# Mutating a nanobody against UDP-3-O-[3-hydroxymyristoyl] glucosamine N-acyltransferase

The target, possibly a single domain of this Enterobacterales enzyme: MPSIRLADLAQQLDAELHGDGDIVITGVASMQSAQTGHITFMVNPKYREHLGLCQASAVVMTQDDLPFAKSAALVVKNPT

The starting nanobody (VHH): QVQLVESGGGLVQAGGSLRLSCAASGFTFSDALMRWYRQAPGKEREWVAAINPGDGKTYYADSVKGRFTISRDNAKNTVYLQMNSLKPEDTAVYYCNVIARRSPRSSDFYWGQGTQVTVSA

Backbone model:
């Protein structure tokens, strides 16, 4: 995956950006394996409190997930 | 400019209570999602609690549920953390956090400098 600035990725996903838009994303990974430069997705609400253990540079989530965000977040309108 | 100033930390015996305050300025407080984090020595910063603007819904980490209560006073631009039944494991620097709008479609995370809480056995 070519690198992209988080602000540009937010625009491509039609997401609200929470955090530093200058973060550079180089890949996608699962929440458990993500590291600096990775974006991941919050897919299961029961893992909201586990966001604090996630090493991803940014997480795609919904508005209801935002109170738990620890890193930069891309908030999408609906999960569908 | 966004400012968050924590206070109320100190030394307390296990089983005791403390109330932390975070005075906020430089943003529209009533619209802001306010949070508490903590960082114990040698550990990563840990989410503790959050309170939504508007509906005031509260959220807690499992480790503090039933013992800690987050609240806000929009008239005083202040968020509180009431900490009861404190344990030595609660020893940490406690940080106030806000997610505040930077532009129409973006916001940023802002942090206070922290207040030390020490719980002795």
């Amino acid at each position: 995956m070519p690198s992209i600035r988080l602000a540009d990725l937010a625009q491509q996903l039609d997401a609200e950006l929470h955090g530093d838009g200058d973060i550079v994303i180089t890949g996608v990974a699962s929440m458990q394996s993500a590291q600096t430069g990775h974006i991941t997705f919050m897919v299961n609400p029961k893992y909201r409190e586990h966001l604090g253990l996630c090493q991803a540079s940014a997480v795609v989530m919904t508005q209801d997930d935002l109170p738990f965000a620890k890193s930069a977040a891309l908030v999408v309108k609906n999960p569908t | 400019q966004v400012q968050l100033v924590e206070s109320g930390g100190g030394l307390v015996q296990a089983g005791g209570s403390l109330r932390l305050s975070c005075a906020a300025s430089g943003f529209t407080f009533s619209d802001a999602l306010m949070r508490w984090y903590r960082q114990a020595p040698g550990k990563e910063r840990e989410w503790v609690a959050a309170i939504n603007p508007g509906d005031g819904k509260t959220y807690y980490a499992d480790s503090v549920k039933g013992r800690f209560t987050i609240s806000r006073d929009n008239a005083k631009n202040t968020v509180y953390l009431q900490m009861n039944s404190l344990k030595p494991e609660d020893t940490a620097v406690y940080y106030c956090n806000v997610i505040a709008r930077r532009s129409p479609r973006s916001s940023d995370f802002y942090w206070g400098q922290g207040t030390q809480v020490t719980v002795s056995a």

The site combined the target's D14 to G19 segment, which includes a short strand, with the helix and loop from Q63 to K70 and nearby helical residues R48 and E49. The nanobody's CDR3 lay along the strand, while CDR1, CDR2 and framework residues gathered around target P67.

Nothing was measured in a lab: all structures and binding effects here were computed. Numbering is sequential along each chain rather than by an antibody scheme, and residues belong to the nanobody unless marked as the target's.

## D108->P + F109->I

In CDR3, D108 rested against target G19, and F109 touched target H18, G19, A69 and S71. The mutant was predicted to weaken binding. It could not be placed reliably on the target. Proline may have strained the loop, or isoleucine may have fitted poorly where the ring had been.

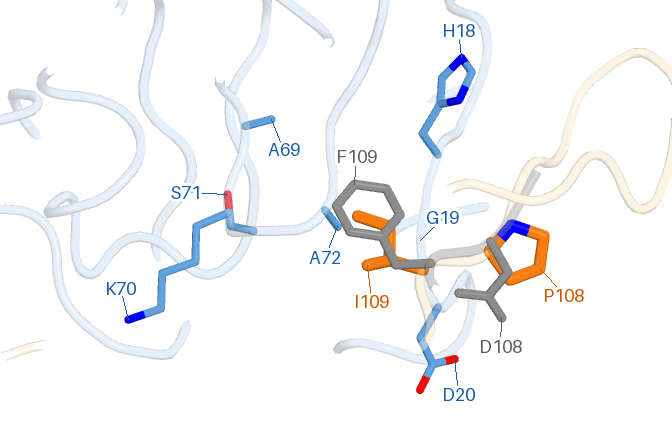
D108->P + F109->I near target H18, G19, A69 and S71, with old side chains gray, new ones orange and target residues blue. Only one of the repeated predictions is pictured each time, with dashes for its possible hydrogen bonds; the text goes by what most predictions agree on, which may be fewer bonds.

## S107->V + F109->L

S107 formed backbone hydrogen bonds with target L17 and G19 and also hydrogen-bonded to target H18, which F109 touched. This pair was predicted to be severely damaging, and no dependable binding mode emerged. Valine is branched and lacks a hydroxyl, so it may have disturbed the strand pairing, though leucine could also have contributed.

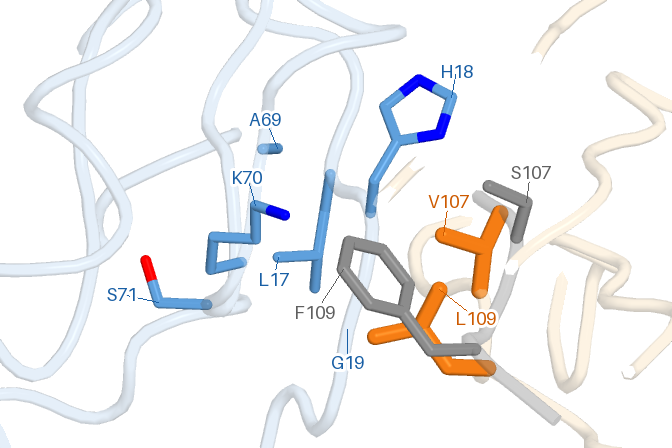
S107->V + F109->L beside target L17, H18 and G19.

## L33->I + D108->A

L33 in CDR1 contacted target L66 and P67, while D108 lay against target G19. The mutant was predicted to bind more tightly and became the parent sequence. I33 kept the same partners, A108 only grazed target G19, and I99 lost contact with target H18. These contacts did not explain the gain, although removing a charge from the interface might have helped.

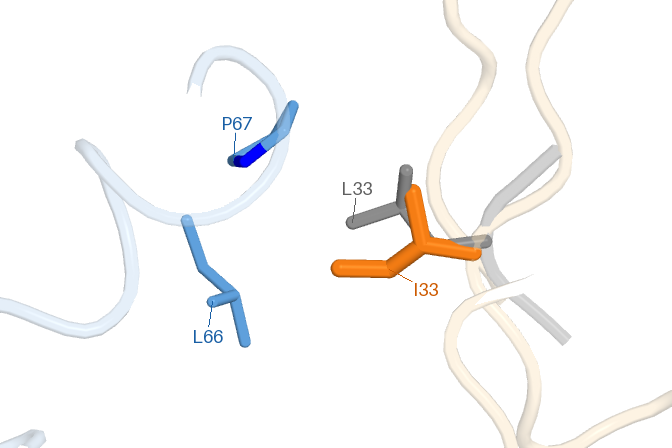
L33->I beside target L66 and P67.

## I33->L + R35->Y

I33 sat against target L66 and P67, and R35, also in CDR1, hydrogen-bonded to the backbone of target P67 and A69. The combination was computed to be highly unfavorable, with no well-defined complex. Leucine had been accommodated in the starting design, so suspicion fell on tyrosine, which cannot reproduce arginine's spread of hydrogen-bond donors.

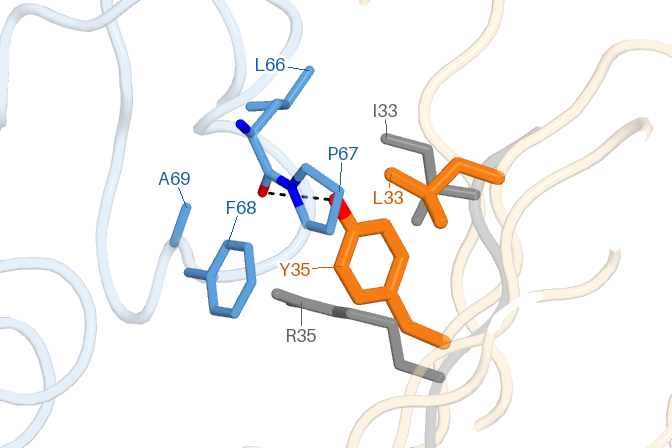
I33->L + R35->Y near target L66 to A69.

## R35->V + S107->P

R35 bonded to the backbone of target P67 and A69, and S107 paired with the target's strand. Replacing both was predicted to weaken binding greatly. The new arrangement was uncertain, but either loss seemed plausible: valine has no side-chain donor, and proline has no backbone NH.

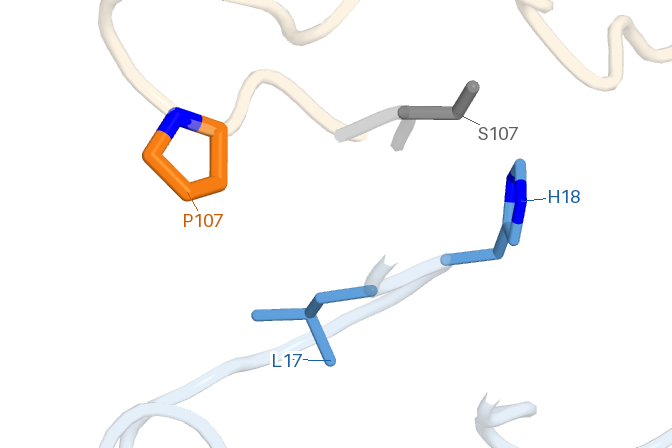
S107->P overlaid on the parent's pose, near target L17 and H18.

## R35->L + Y59->P

Y59 in CDR2 leaned on target P67 and F68, beside the backbone held by R35. This mutant was predicted to be strongly deleterious, and its contacts could not be assigned. Leucine presumably gave up the arginine's hydrogen bonds, while proline removed an aromatic surface and may have distorted the local backbone.

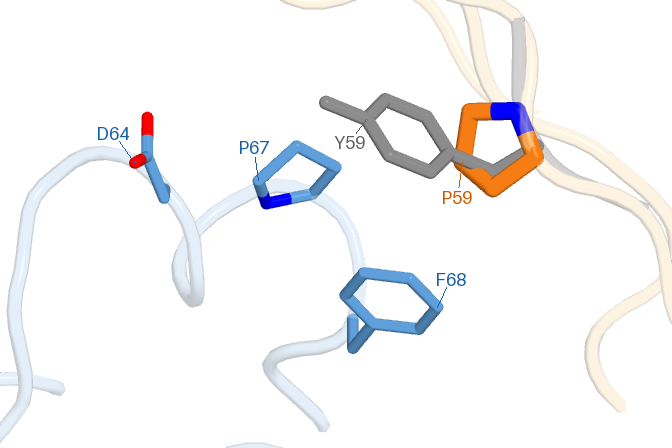
Y59->P overlaid on the parent's pose, near target D64, P67 and F68.

## R35->M + I99->L

I99 in CDR3 touched target L66, and R35 reached the backbone of target P67 and A69. The mutant was predicted to bind far more weakly, without a trustworthy placement. Methionine is long and flexible like arginine, which hinted that reach without polar groups was insufficient, though the reshaping at 99 may also have mattered.

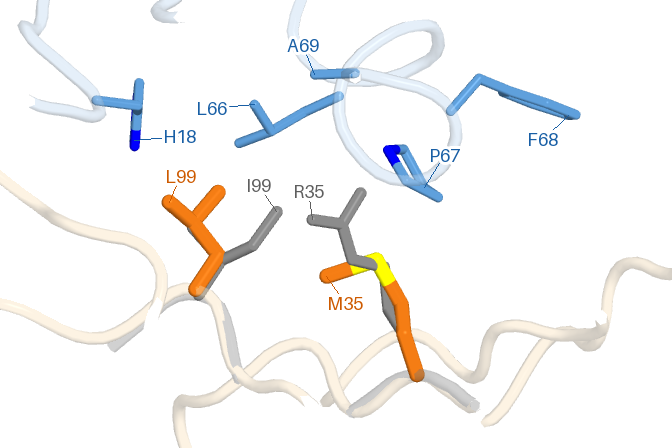
R35->M + I99->L overlaid on the parent's pose, near target H18 and L66 to A69.

## N52->W + R101->K

N52 in CDR2 just brushed target P67, while R101 in CDR3 formed a salt bridge with target E16. Together the mutations were predicted to be very damaging. No reliable interface was obtained. Tryptophan may have been too bulky, or lysine, despite keeping the charge, may have missed arginine's geometry.

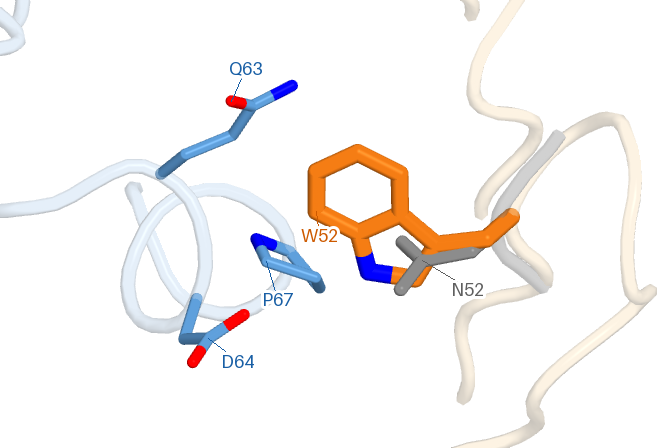
N52->W near target Q63, D64 and P67.

## M34->L + S106->V

M34 in CDR1 had no consistent target contact, and S106 in CDR3 rested on target L17. The pair was predicted to be beneficial, and both mutations entered the parent sequence. L34 likewise made no steady contact and V106 only skimmed target L17, leaving the gain unexplained. An effect on internal packing or loop shape was possible.

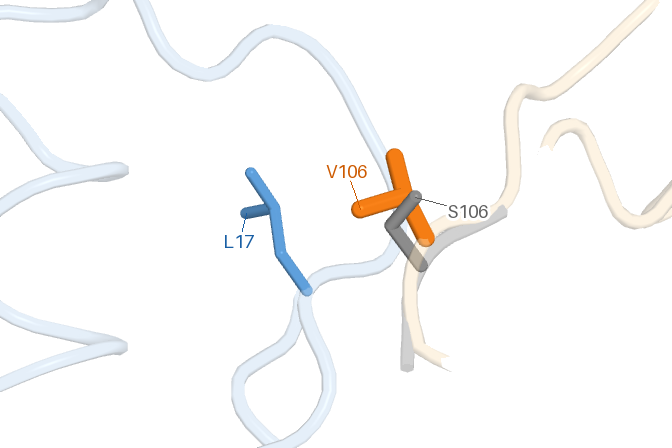
S106->V beside target L17.

## I33->V + R35->Y

I33 contacted target L66 and P67, next to R35's bonds with the target backbone. This mutant was computed to be very unfavorable and lacked a credible bound position. Tyrosine at 35 had now fared badly with different partners, suggesting it was the problem, although the smaller valine could also have loosened the packing.

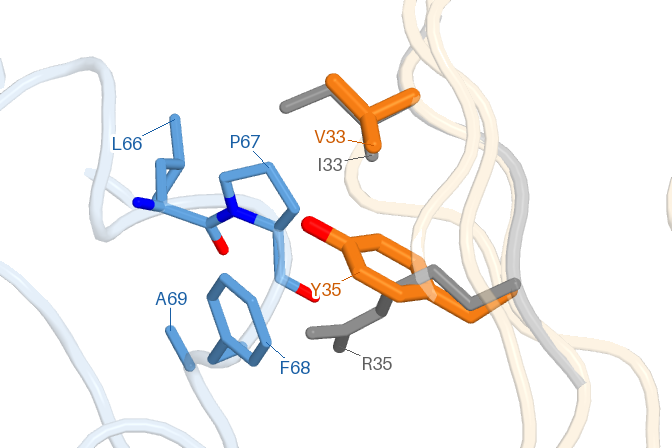
I33->V + R35->Y overlaid on the parent's pose, near target L66 to A69.

## V106->T + S107->V

V106 lightly touched target L17, while S107 hydrogen-bonded to target L17, H18 and G19. Binding was predicted to weaken sharply, and the geometry was unresolved. Since threonine is close to valine in shape, S107->V seemed the likelier cause, but it was not isolated.

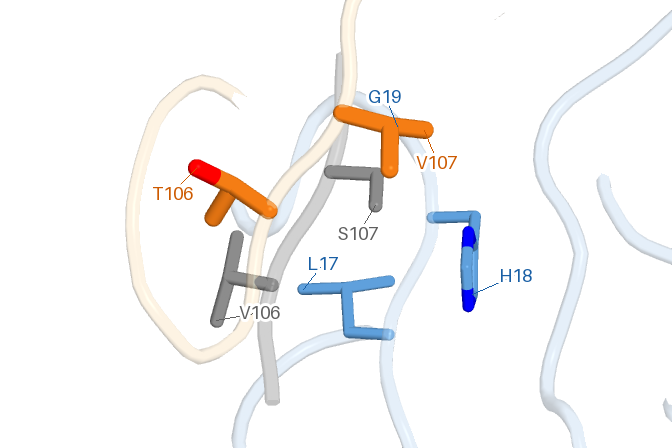
V106->T + S107->V along target L17, H18 and G19.

## I33->L + N52->T

I33 lay against target L66 and P67, with N52 at the fringe of that proline. The change was predicted to be neutral, and the parent sequence stayed. L33 and T52 reproduced the earlier contacts. Position 33 apparently accepted either isomer, hinting that D108->A had mattered in the earlier gain, unless T52 masked a difference here.

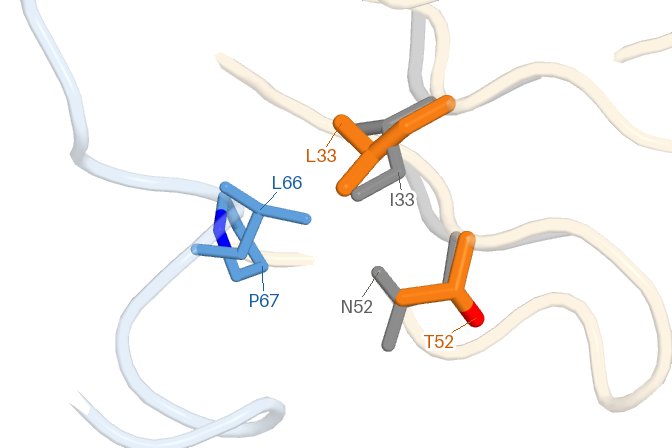
I33->L + N52->T beside target L66 and P67.

## R105->G + V106->M

R105 in CDR3 formed a salt bridge with target D14, hydrogen-bonded to the backbone of target D14, A15 and L17, and touched target E16. V106 grazed target L17. The mutant was predicted to bind much more weakly.

G105 retained only the backbone bond to target L17, M106 settled against that leucine, and R101 lost its salt bridge to target E16. The added hydrophobic contact probably could not repay the loss of pairing with this acidic patch.

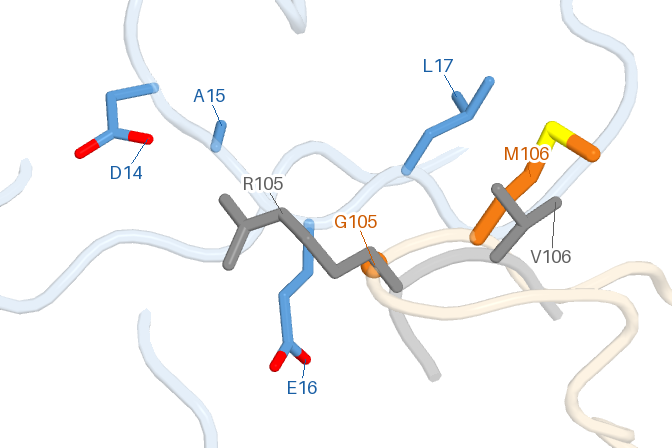
R105->G + V106->M along target D14 to L17.

## R35->T + F109->Y

R35 held the backbone of target P67 and A69, while F109 now touched target H18 and S71. These mutations were predicted to be highly deleterious, leaving no interpretable interface. Threonine can donate a hydrogen bond but was probably too short to replace arginine. Tyrosine's share could not be separated.

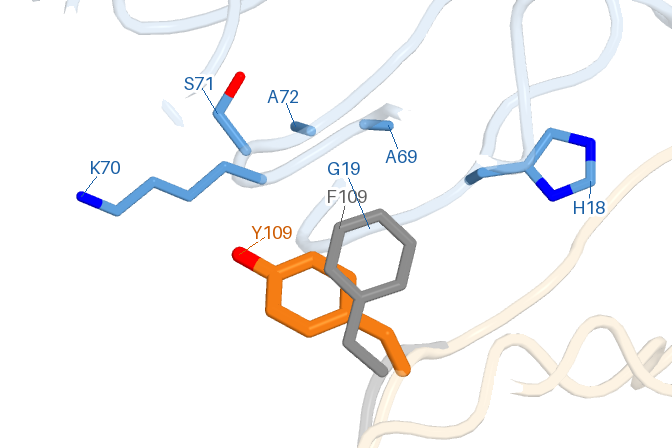
F109->Y near target H18, G19 and A69 to A72.

## A50->W + F109->Y

A50 in CDR2 sat against target P67, and F109 against target H18 and S71. The result was computed to be strongly unfavorable, and the nanobody's position was uncertain. Tryptophan may have crowded the target's proline, although the added hydroxyl at 109, shared with the previous mutant, could also have been costly.

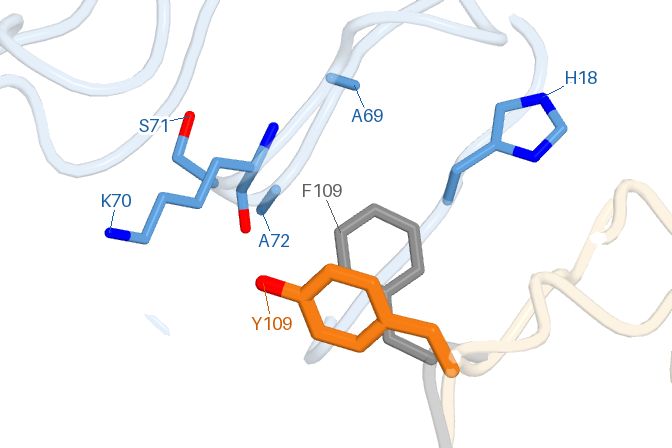
F109->Y overlaid on the parent's pose, near target H18 and A69 to A72.

## R102->T + F109->E

R102 in CDR3 had initially bonded to the backbone of target G19 but had no stable contact in the parent sequence. F109 touched target H18 and S71. The mutant was predicted to be advantageous, and both mutations were kept.

T102 made no steady contact, and E109 only brushed target H18. Elsewhere, W47 gained contact with target K70, and I99 regained target H18. Y37 lost its hydrogen bond to target A69, A50 its contact with target P67, and S107 its packing against target H18. The interface may have settled into a better fit, but the contacts did not single out either mutation.

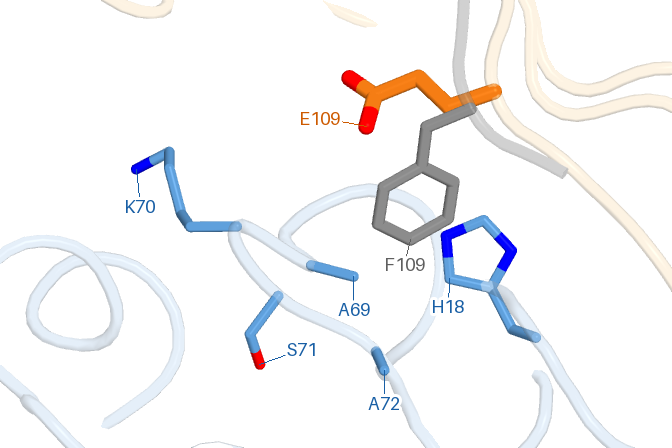
F109->E near target H18 and A69 to A72.

## The best design and what the target wants

The best design carried L33->I + M34->L + R102->T + S106->V + D108->A + F109->E. It had a confidently modelled interface and was predicted to bind far more tightly than the start.

Its sequence: QVQLVESGGGLVQAGGSLRLSCAASGFTFSDAILRWYRQAPGKEREWVAAINPGDGKTYYADSVKGRFTISRDNAKNTVYLQMNSLKPEDTAVYYCNVIARTSPRVSAEYWGQGTQVTVSA

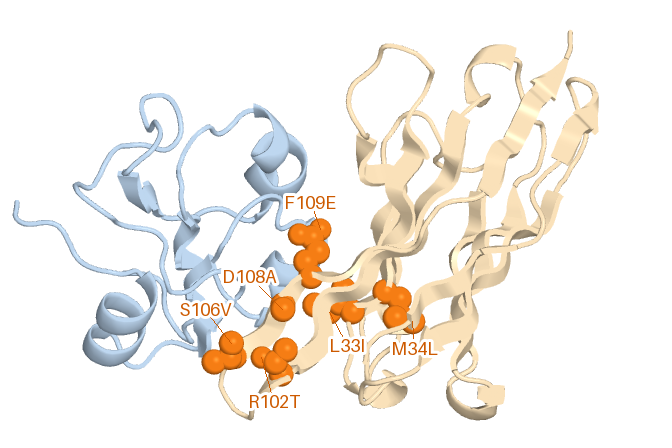
The final complex, with the target pale blue, the nanobody pale orange and side chains that differ from the start as orange spheres.

Around target L66 to A69, the predictions favored arginine at 35, bonding to the backbone, surrounded by aliphatic side chains at 33 and 99 and the aromatic W47 and Y59. Every mutant lacking R35 fared much worse, though each carried a second mutation.

Along target D14 to G19, they favored a CDR3 that paired backbone to backbone through 105 and 107. Small, polar S107 also bonded to target H18, while R101 and R105 matched the charges of target E16 and D14. An aromatic ring at 109 was dispensable, at least alongside T102, and the best design needed neither R102 nor D108.

With the caveat that all mutations came in pairs, the predictions argued against replacing R35, R101, R105 or S107, against proline at 59, 107 or 108, and against tryptophan at 50 or 52, where small side chains seemed to leave room for target P67.